# Changes to a nanobody designed against a ribonuclease P protein

Target, the ribonuclease P protein component from Chloroflexota: MLNRKFRLTRSNDFQRVKQKGTSFAHPIMILIKLPNPDPLLRIGISAGRTVGNAVLRNRAKRRMRASLKGFIPQLQIGWDLVFLARKPITDATYTELIGAEKQLLERAGLFKHENESSSG

Starting nanobody (VHH): EVQLVESGGGVVQPGGSLRLSCAASGFLLSRLVMYWYRQAAGIERELIASINIDGSTKYVDSVKGRFTISRDNSENTMYLQMNSLRAEDTGLYYCTAAVILDDDGNTIVVKEYWGQGTLVTVSS

In silico complex, binder last:
């Protein structure tokens, strides 16, 4: 079980990100970023009532969480990010989730390295 | 608690080699994304190499082909083999790890842990 000290700021921090962060929109989701002065990357995943009932919202969040984990090794530390599902996410394929996330992360400038492992 | 300890720094001539070690405790290396950074005097720290959970690696152009990051899961240790060293490689070398601390379905928290650094000096 994780240490309780990492829980104490989470809901206030994500409200702050939504209010003060920089937004990047895609048809199926929105990315909001805000600098975090600590050496942390915090990713909040949210689906509001516009996505649908609790089952649909939980499915959208679960799918976003799963697809985003593949990007985490490539991302800069020192950011608070919020991904907000939009209603069209309910009809999106997993490939479309990955594509939207990659596009948003590129536009936000959040990759540690451009996608190459071998070119100079 | 995750703890990282670097070793293997020293003074070496241009063209020489060094092998840095980063011993991890408190977590299994196979479950971590790990990095090497370096910091030259008067310059901000730069990411130079990374090794992903699946073992895949990435390098910045300035070290590609000369430096090799690797991991020995049985020793819970990461390495940086540095060959063909140049004067511009002089600096403090840090190992770091990205640890997932909280994943409750709505939030992913990743914290970066740092070692104390090991000094590499390349002098002619």
């Amino acid at each position: 079980m994780l240490n309780r000290k990492f829980r104490l700021t989470r809901s206030n921090d994500f409200q702050r990100v939504k209010q003060k962060g920089t937004s990047f929109a895609h048809p199926i989701m929105i990315l909001i970023k805000l600098p975090n002065p600590d050496p942390l990357l915090r990713i909040g995943i949210s689906a509001g009532r516009t996505v649908g009932n609790a089952v649909l919202r939980n499915r959208a969040k679960r799918r976003m969480r799963a697809s985003l984990k593949g990007f985490i090794p490539q991302l800069q530390i020192g950011w608070d990010l919020v991904f907000l599902a939009r209603k069209p996410i309910t009809d999106a394929t997993y490939t479309e989730l990955i594509g939207a996330e990659k596009q948003l992360l590129e536009r936000a400038g959040l990759f540690k390295h451009e996608n190459e492992s071998s070119s100079g | 608690e995750v703890q990282l300890v670097e070793s293997g720094g020293g003074v070496v001539q241009p063209g020489g080699s060094l092998r840095l070690s980063c011993a991890a405790s408190g977590f299994l290396l196979s479950r971590l994304v790990m990095y090497w950074y370096r910091q030259a005097a008067g310059i901000e720290r730069e990411l130079i190499a990374s090794i992903n959970i699946d073992g895949s690696t990435k390098y910045v152009d300035s070290v590609k082909g000369r430096f090799t990051i690797s991991r020995d899961n049985s020793e819970n240790t990461m390495y940086l083999q540095m060959n063909s060293l140049r004067a511009e490689d002089t600096g403090l070398y840090y190992c770091t790890a990205a640890v997932i601390l909280d994943d409750d379905g709505n939030t992913i928290v990743v914290k970066e842990y740092w070692g104390q650094g090991t000094l590499v000096t390349v002098s002619s």

The site combines a target strand running from L40 to I45, a helical surface carrying K61, R65, K69, I72 and P73, and nearby F6, I77 and K112. The starting nanobody lays CDR3 along this strand, making backbone hydrogen bonds with target L41, I43 and I45.

All structures and effects on binding described here come from computation rather than experiment. Numbering is sequential along each chain, not by an antibody scheme, and residues belong to the binder unless assigned to the target.

## Trial 1

Changing A to L at position 98 and N to G at position 106 is predicted to be helpful, and the variant becomes the template, the best design so far. In CDR3, A98 has no stable partner, whereas L98 reaches target P73 and I77. G106 gives up a hydrogen bond to target K61 but keeps the backbone pairing with target I45. The added hydrophobic packing is a plausible source of the gain, though neither change is tested alone.

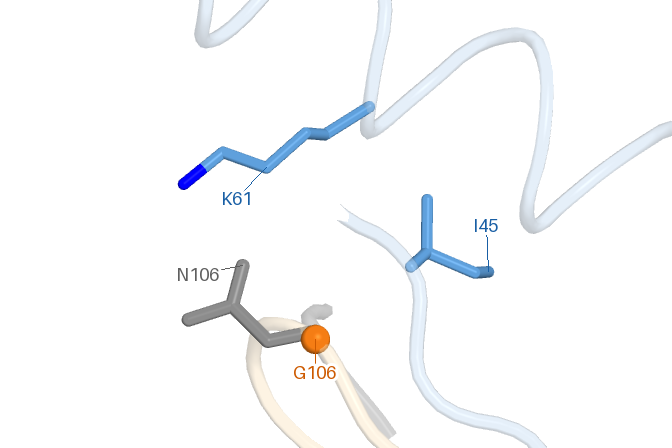
N to G at position 106 near target I45 and K61, with the old side chain gray, the new orange and target residues blue. Dashes in these pictures mark polar contacts in a single prediction; the text counts only contacts that most of the models share.

## Trial 2

With I to L at position 108, V to I at position 109 and V to P at position 110, the design ranks far lower. It has no reliable modelled placement. In the template, I108 and V110 pair with the backbone of target I43 and L41, respectively, and rest against target I72. Proline lacks an amide hydrogen and may disrupt this strand pairing.

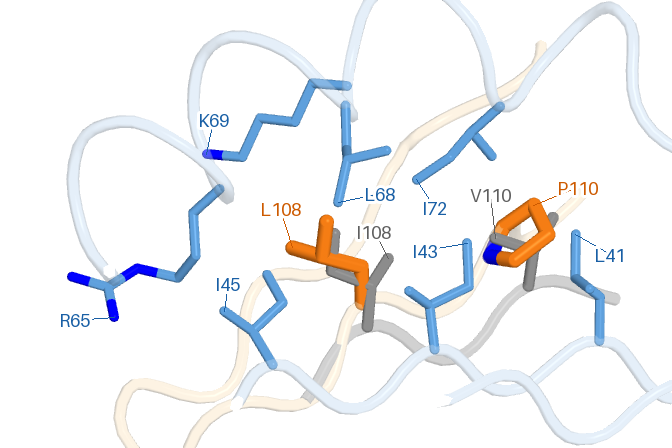
I to L at position 108 and V to P at position 110, near target L41, I43 and I72.

## Trial 3

Changing T to D at position 57 and L to I at position 98 is predicted to be harmless but no advance, so the template stays. Position 57, in CDR2, only grazes the target's C-terminal tail in either form. I98 brushes target I72 and P73 in place of leucine's firmer contact with target P73 and I77, at no evident net cost.

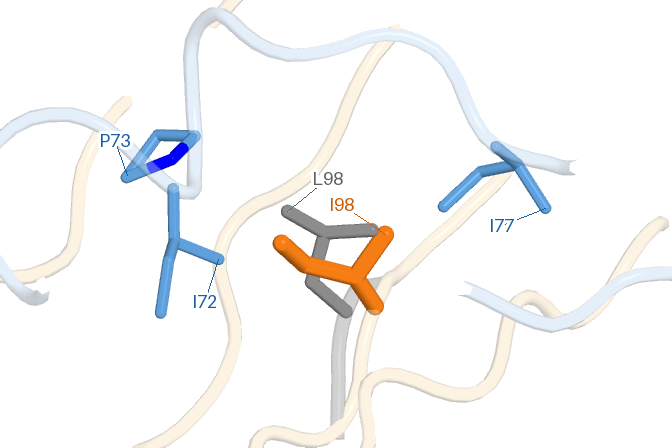
L to I at position 98, with target I72, P73 and I77.

## Trial 4

The pair D to W at position 103 and G to E at position 105 underperforms in silico. D103 forms salt bridges with target R65 and K69, while tryptophan lies against target L2 and R7 instead. E105 finds no lasting partner, so the loss may reflect charge pairing that goes unreplaced.

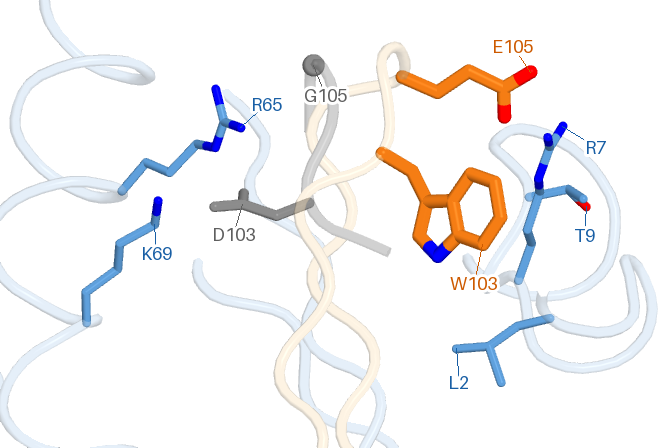
D to W at position 103 and G to E at position 105, near target L2, R7, R65 and K69.

## Trial 5

Changing G to Y at position 105 and V to Y at position 110 is predicted to be very harmful. The complex cannot be modelled with confidence, leaving the new contacts unknown. V110 sits on the paired strand against target I72, where an aromatic ring may not fit. Replacing glycine could also strain the loop.

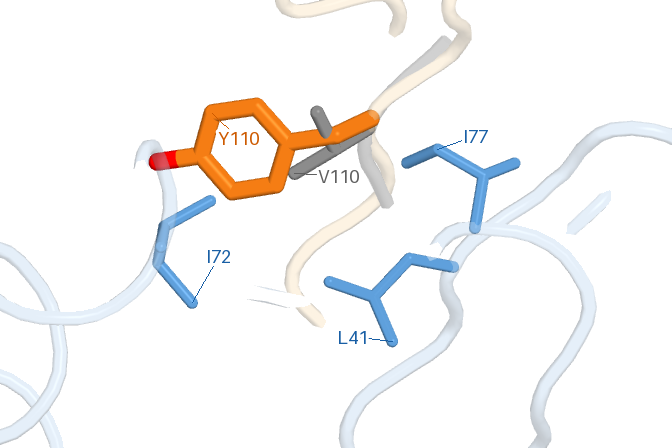
V to Y at position 110, with target L41, I72 and I77.

## Trial 6

A variant with G to Y at position 106 and V to I at position 110 ranks about level with the template and is not adopted. Backbone bonds to target I45 and L41 persist. Y106 adds packing against target K61, I110 does so against target L41, and Y37 gains a hydrogen bond to target K112. Extra contacts alone evidently do not ensure a better prediction.

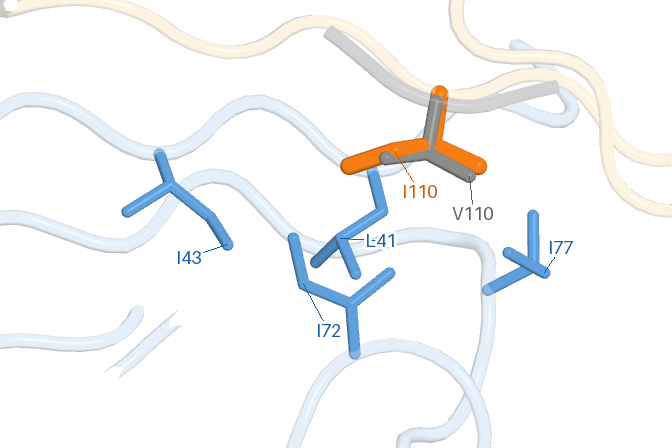
V to I at position 110, with target L41, I43, I72 and I77.

## Trial 7

Combining L to P at position 28 with G to N at position 106 outperforms the template in silico, and both changes are kept. The restored N106 recovers its hydrogen bond to target K61. Position 28, in CDR1, makes no stable target contact either way, so any effect of proline is presumably on loop shape. Their separate contributions are unresolved.

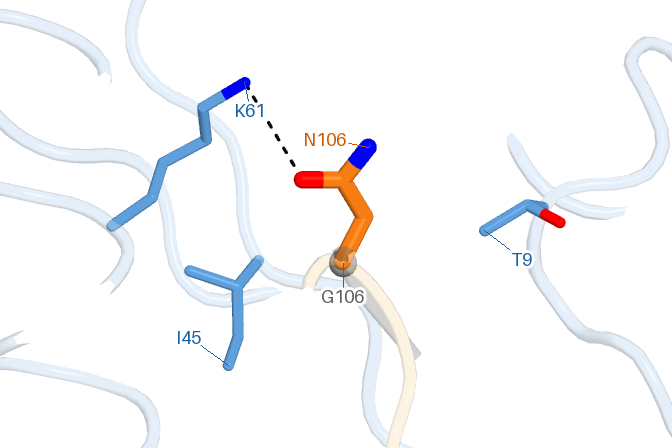
G to N at position 106, with target T9, I45 and K61.

## Trial 8

Together, N to T at position 52, D to E at position 103 and E to D at position 112 rank lower. In this template D103 forms a salt bridge with target R7, whereas the longer E103 merely skims target L2. T52 loses a faint contact with target P73, and D112 still meets target I77. The lost bridge is a possible cause, since keeping a charge need not preserve its geometry.

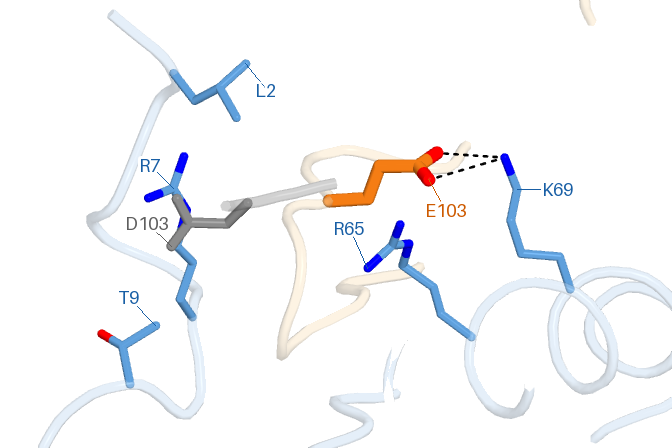
D to E at position 103, near target L2, R7, R65 and K69.

## Trial 9

Changing R to K at position 31, D to I at position 103 and V to A at position 110 is predicted to be helpful, and this design becomes the template. Position 31 has no steady partner before or after. I103 trades the salt bridge with target R7 for hydrophobic contact with target F6. A110 keeps its backbone bond to target L41 but sheds its packing against target L41 and I72.

Nearby, L98 now reaches target I72, D102 forms a salt bridge with target R65 and leans on target K69, and D104 loses its bridge to target R7. The loop appears to settle differently, which cannot be credited to any one change.

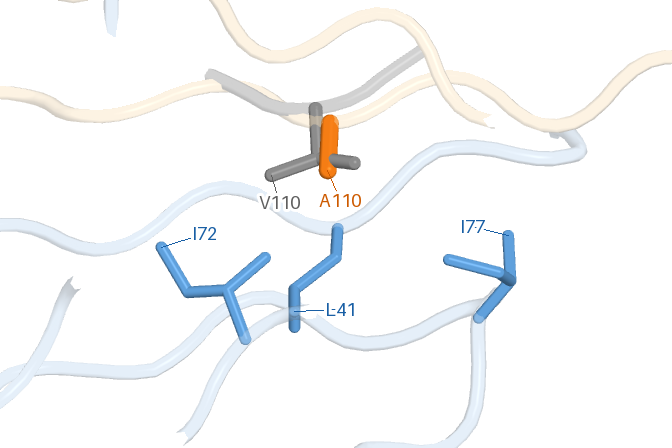
V to A at position 110, with target L41, I72 and I77.

## Trial 10

The set D to H at position 104, V to I at position 109 and E to D at position 112 underperforms greatly in silico. No dependable binding mode emerges. In the template, V109 lies against target F6 and R42, while E112 pairs with the backbone of target P39, touches target I77 and forms a salt bridge with target K112. D104 is peripheral. Even conservative changes may upset such closely fitted positions, but the cause is uncertain.

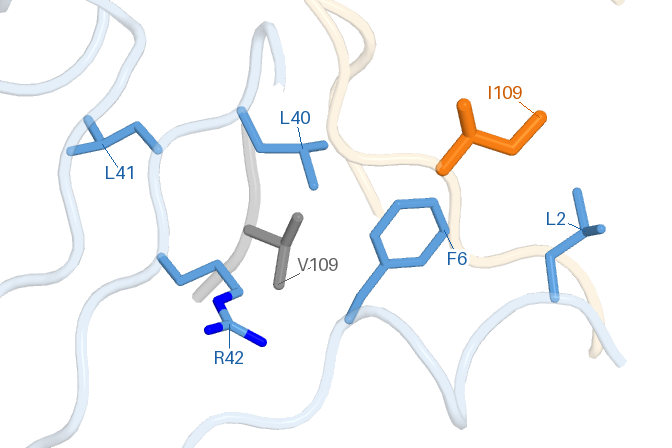
V to I at position 109, overlaid on the template's pose, near target F6, L40 and R42.

## Trial 11

With P to L at position 28, I to E at position 103 and A to V at position 110, the design ranks far lower. E103 loses the contact with target F6, position 28 remains unengaged, and V110 regains packing against target I72. The result fits a benefit from hydrophobic contact at target F6, although either reversion could also contribute.

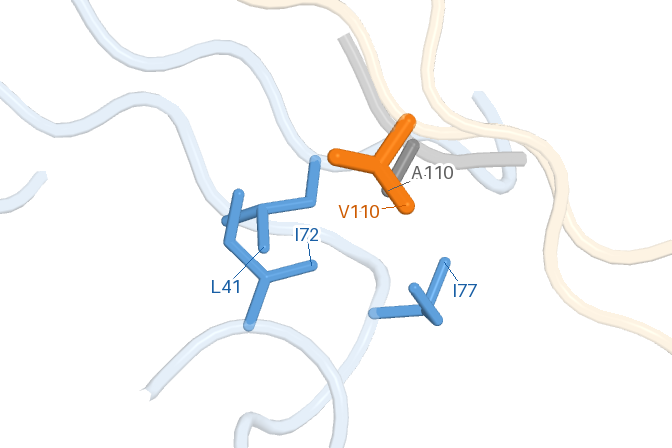
A to V at position 110, with target L41, I72 and I77.

## Trial 12

Changing I to L at position 100, L to V at position 101 and I to F at position 108 is predicted to be harmful. F108 retains isoleucine's partners, V101 picks up target L2, and L100 touches target K69 as well as target I72. However, D102 loses its salt bridge and packing with target K69, suggesting that the reshaped hydrophobic residues displace a useful charge pair.

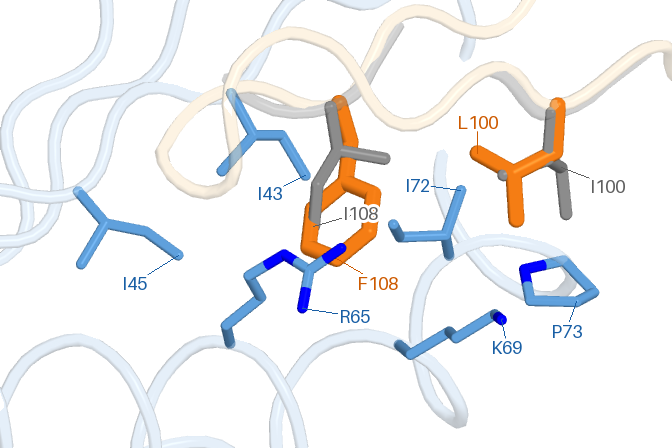
I to F at position 108 and I to L at position 100, near target R65, K69 and I72.

## Trial 13

A design carrying L to V at position 98, D to W at position 102 and T to F at position 107 ranks much lower. V98 no longer reaches target I72 and I77. W102 covers target R65, K69 and I72 but cannot form aspartate's salt bridges, and position 107 switches from target L8 to target F6 and R42. The new aromatic packing seems a poor substitute for what is lost.

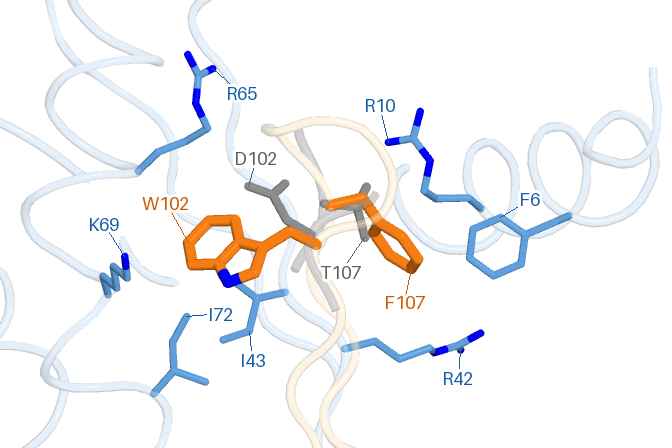
T to F at position 107 and D to W at position 102, near target F6, R42, R65 and K69.

## Trial 14

Changing L to V at position 98 and E to L at position 112 is predicted to be strongly harmful. The shorter V98 only grazes target I77. L112 preserves the backbone bond to target P39 and the contact with target I77, but forfeits the salt bridge to target K112. Reduced reach and lost charge are both plausible causes.

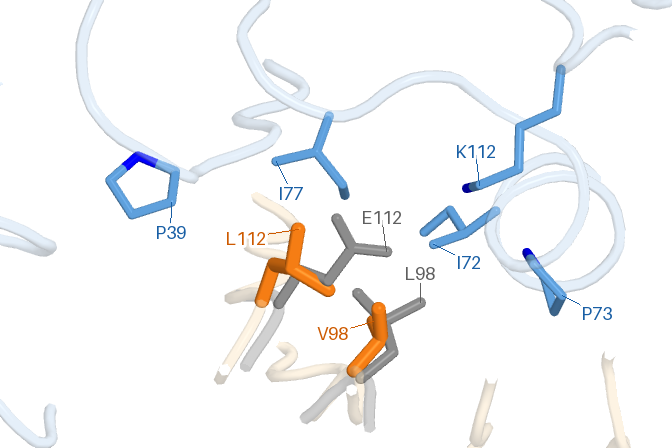
E to L at position 112 and L to V at position 98, near target P39, I72, I77 and K112.

## Trial 15

The combination of L to I at position 98 and D to N at position 104 underperforms in silico. I98 holds target I72 but loses target I77, and position 104 stays marginal, shifting from target T9 to target R65. Because isoleucine is tolerated in trial 3, its effect may depend on the template, or removing a negative charge near this basic surface may matter.

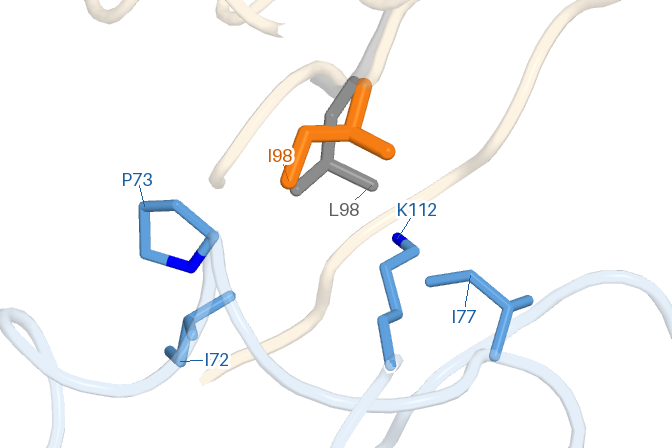
L to I at position 98, near target I72, P73 and I77.

## Trial 16

With Y to V at position 35 and I to F at position 100, the variant ranks far lower. In CDR1, Y35 hydrogen-bonds to the backbone of target P73, which valine's side chain cannot do. F100 adds contact with target P73, while L98 loses target I72 and D102 its packing against target K69. The missing bond and crowding by the ring may each contribute.

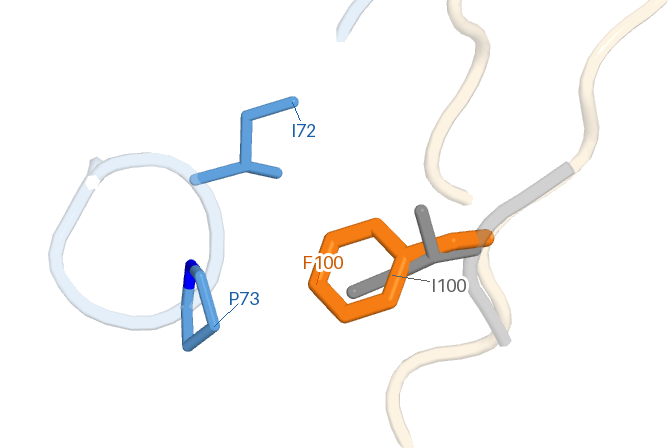
I to F at position 100, with target I72 and P73.

## Trial 17

Changing A to I at position 110 and E to I at position 112 is predicted to be very harmful. I110 adds packing against target L41, I43 and I72. I112 still touches target P39 and I77, but loses the backbone bond to the former and the salt bridge to target K112. Greater hydrophobic contact apparently fails to replace these polar anchors.

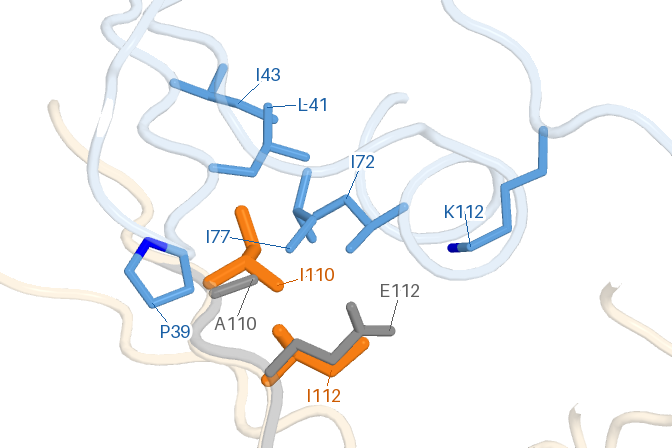
A to I at position 110 and E to I at position 112, near target P39, L41, I72 and K112.

## Trial 18

The pair G to Q at position 105 and A to L at position 110 underperforms by a wide margin in silico. Q105 gains a hydrogen bond to target N58 and L110 presses against target L41 and I72, while D102 loses its packing with target K69. These contacts explain the large drop poorly; loop strain or crowding is possible.

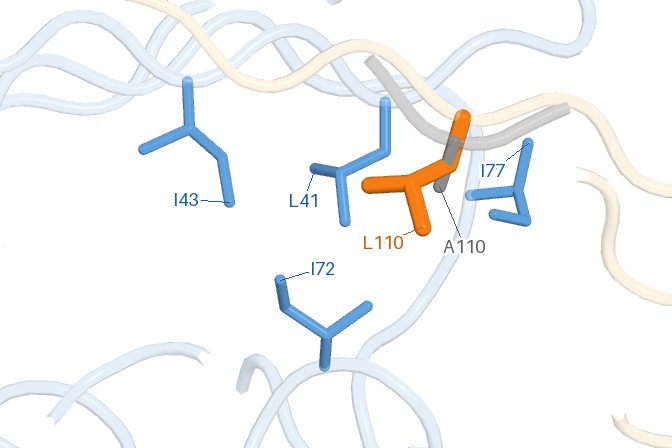
A to L at position 110, with target L41, I43, I72 and I77.

## The final design

The best design overall comes from trial 9: EVQLVESGGGVVQPGGSLRLSCAASGFPLSKLVMYWYRQAAGIERELIASINIDGSTKYVDSVKGRFTISRDNSENTMYLQMNSLRAEDTGLYYCTALVILDIDGNTIVAKEYWGQGTLVTVSS

It ranks far higher than the start, and its predicted interface is moderately confident. It carries L to P at position 28, R to K at position 31, A to L at position 98, D to I at position 103 and V to A at position 110.

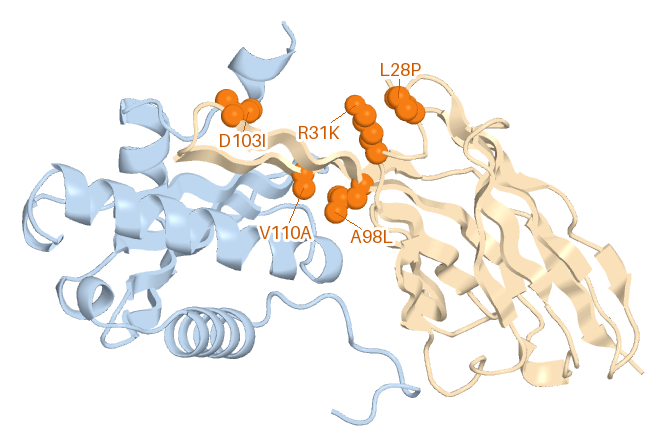
The final complex, with the target pale blue, the binder pale orange and side chains that differ from the start as orange spheres.

## What this target wants from a binder

The predictions favor a CDR3 that extends the target's sheet, with positions 106, 108, 110 and 112 bonded to the backbone of target I45, I43, L41 and P39. Around it they favor aliphatic side chains: L98, I100 and I108 against target I72, and I103 and V109 against target F6. Acidic residues suit position 102, facing target R65 and K69, and position 112, facing target K112. In CDR1, V33 and Y35 hold target P73.

Position 106 appears tolerant. Alanine is favored at position 110 in the final loop, although valine and isoleucine fare similarly in an earlier template. The predictions disfavor designs with proline or tyrosine at 110, valine at 98, aromatic rings at 100, 102 or 108, or replacements for Y35, G105 or E112. Since every trial combines changes, these preferences are inferences, but together they suggest that preserving strand pairing and well-placed charges matters more than adding contacts.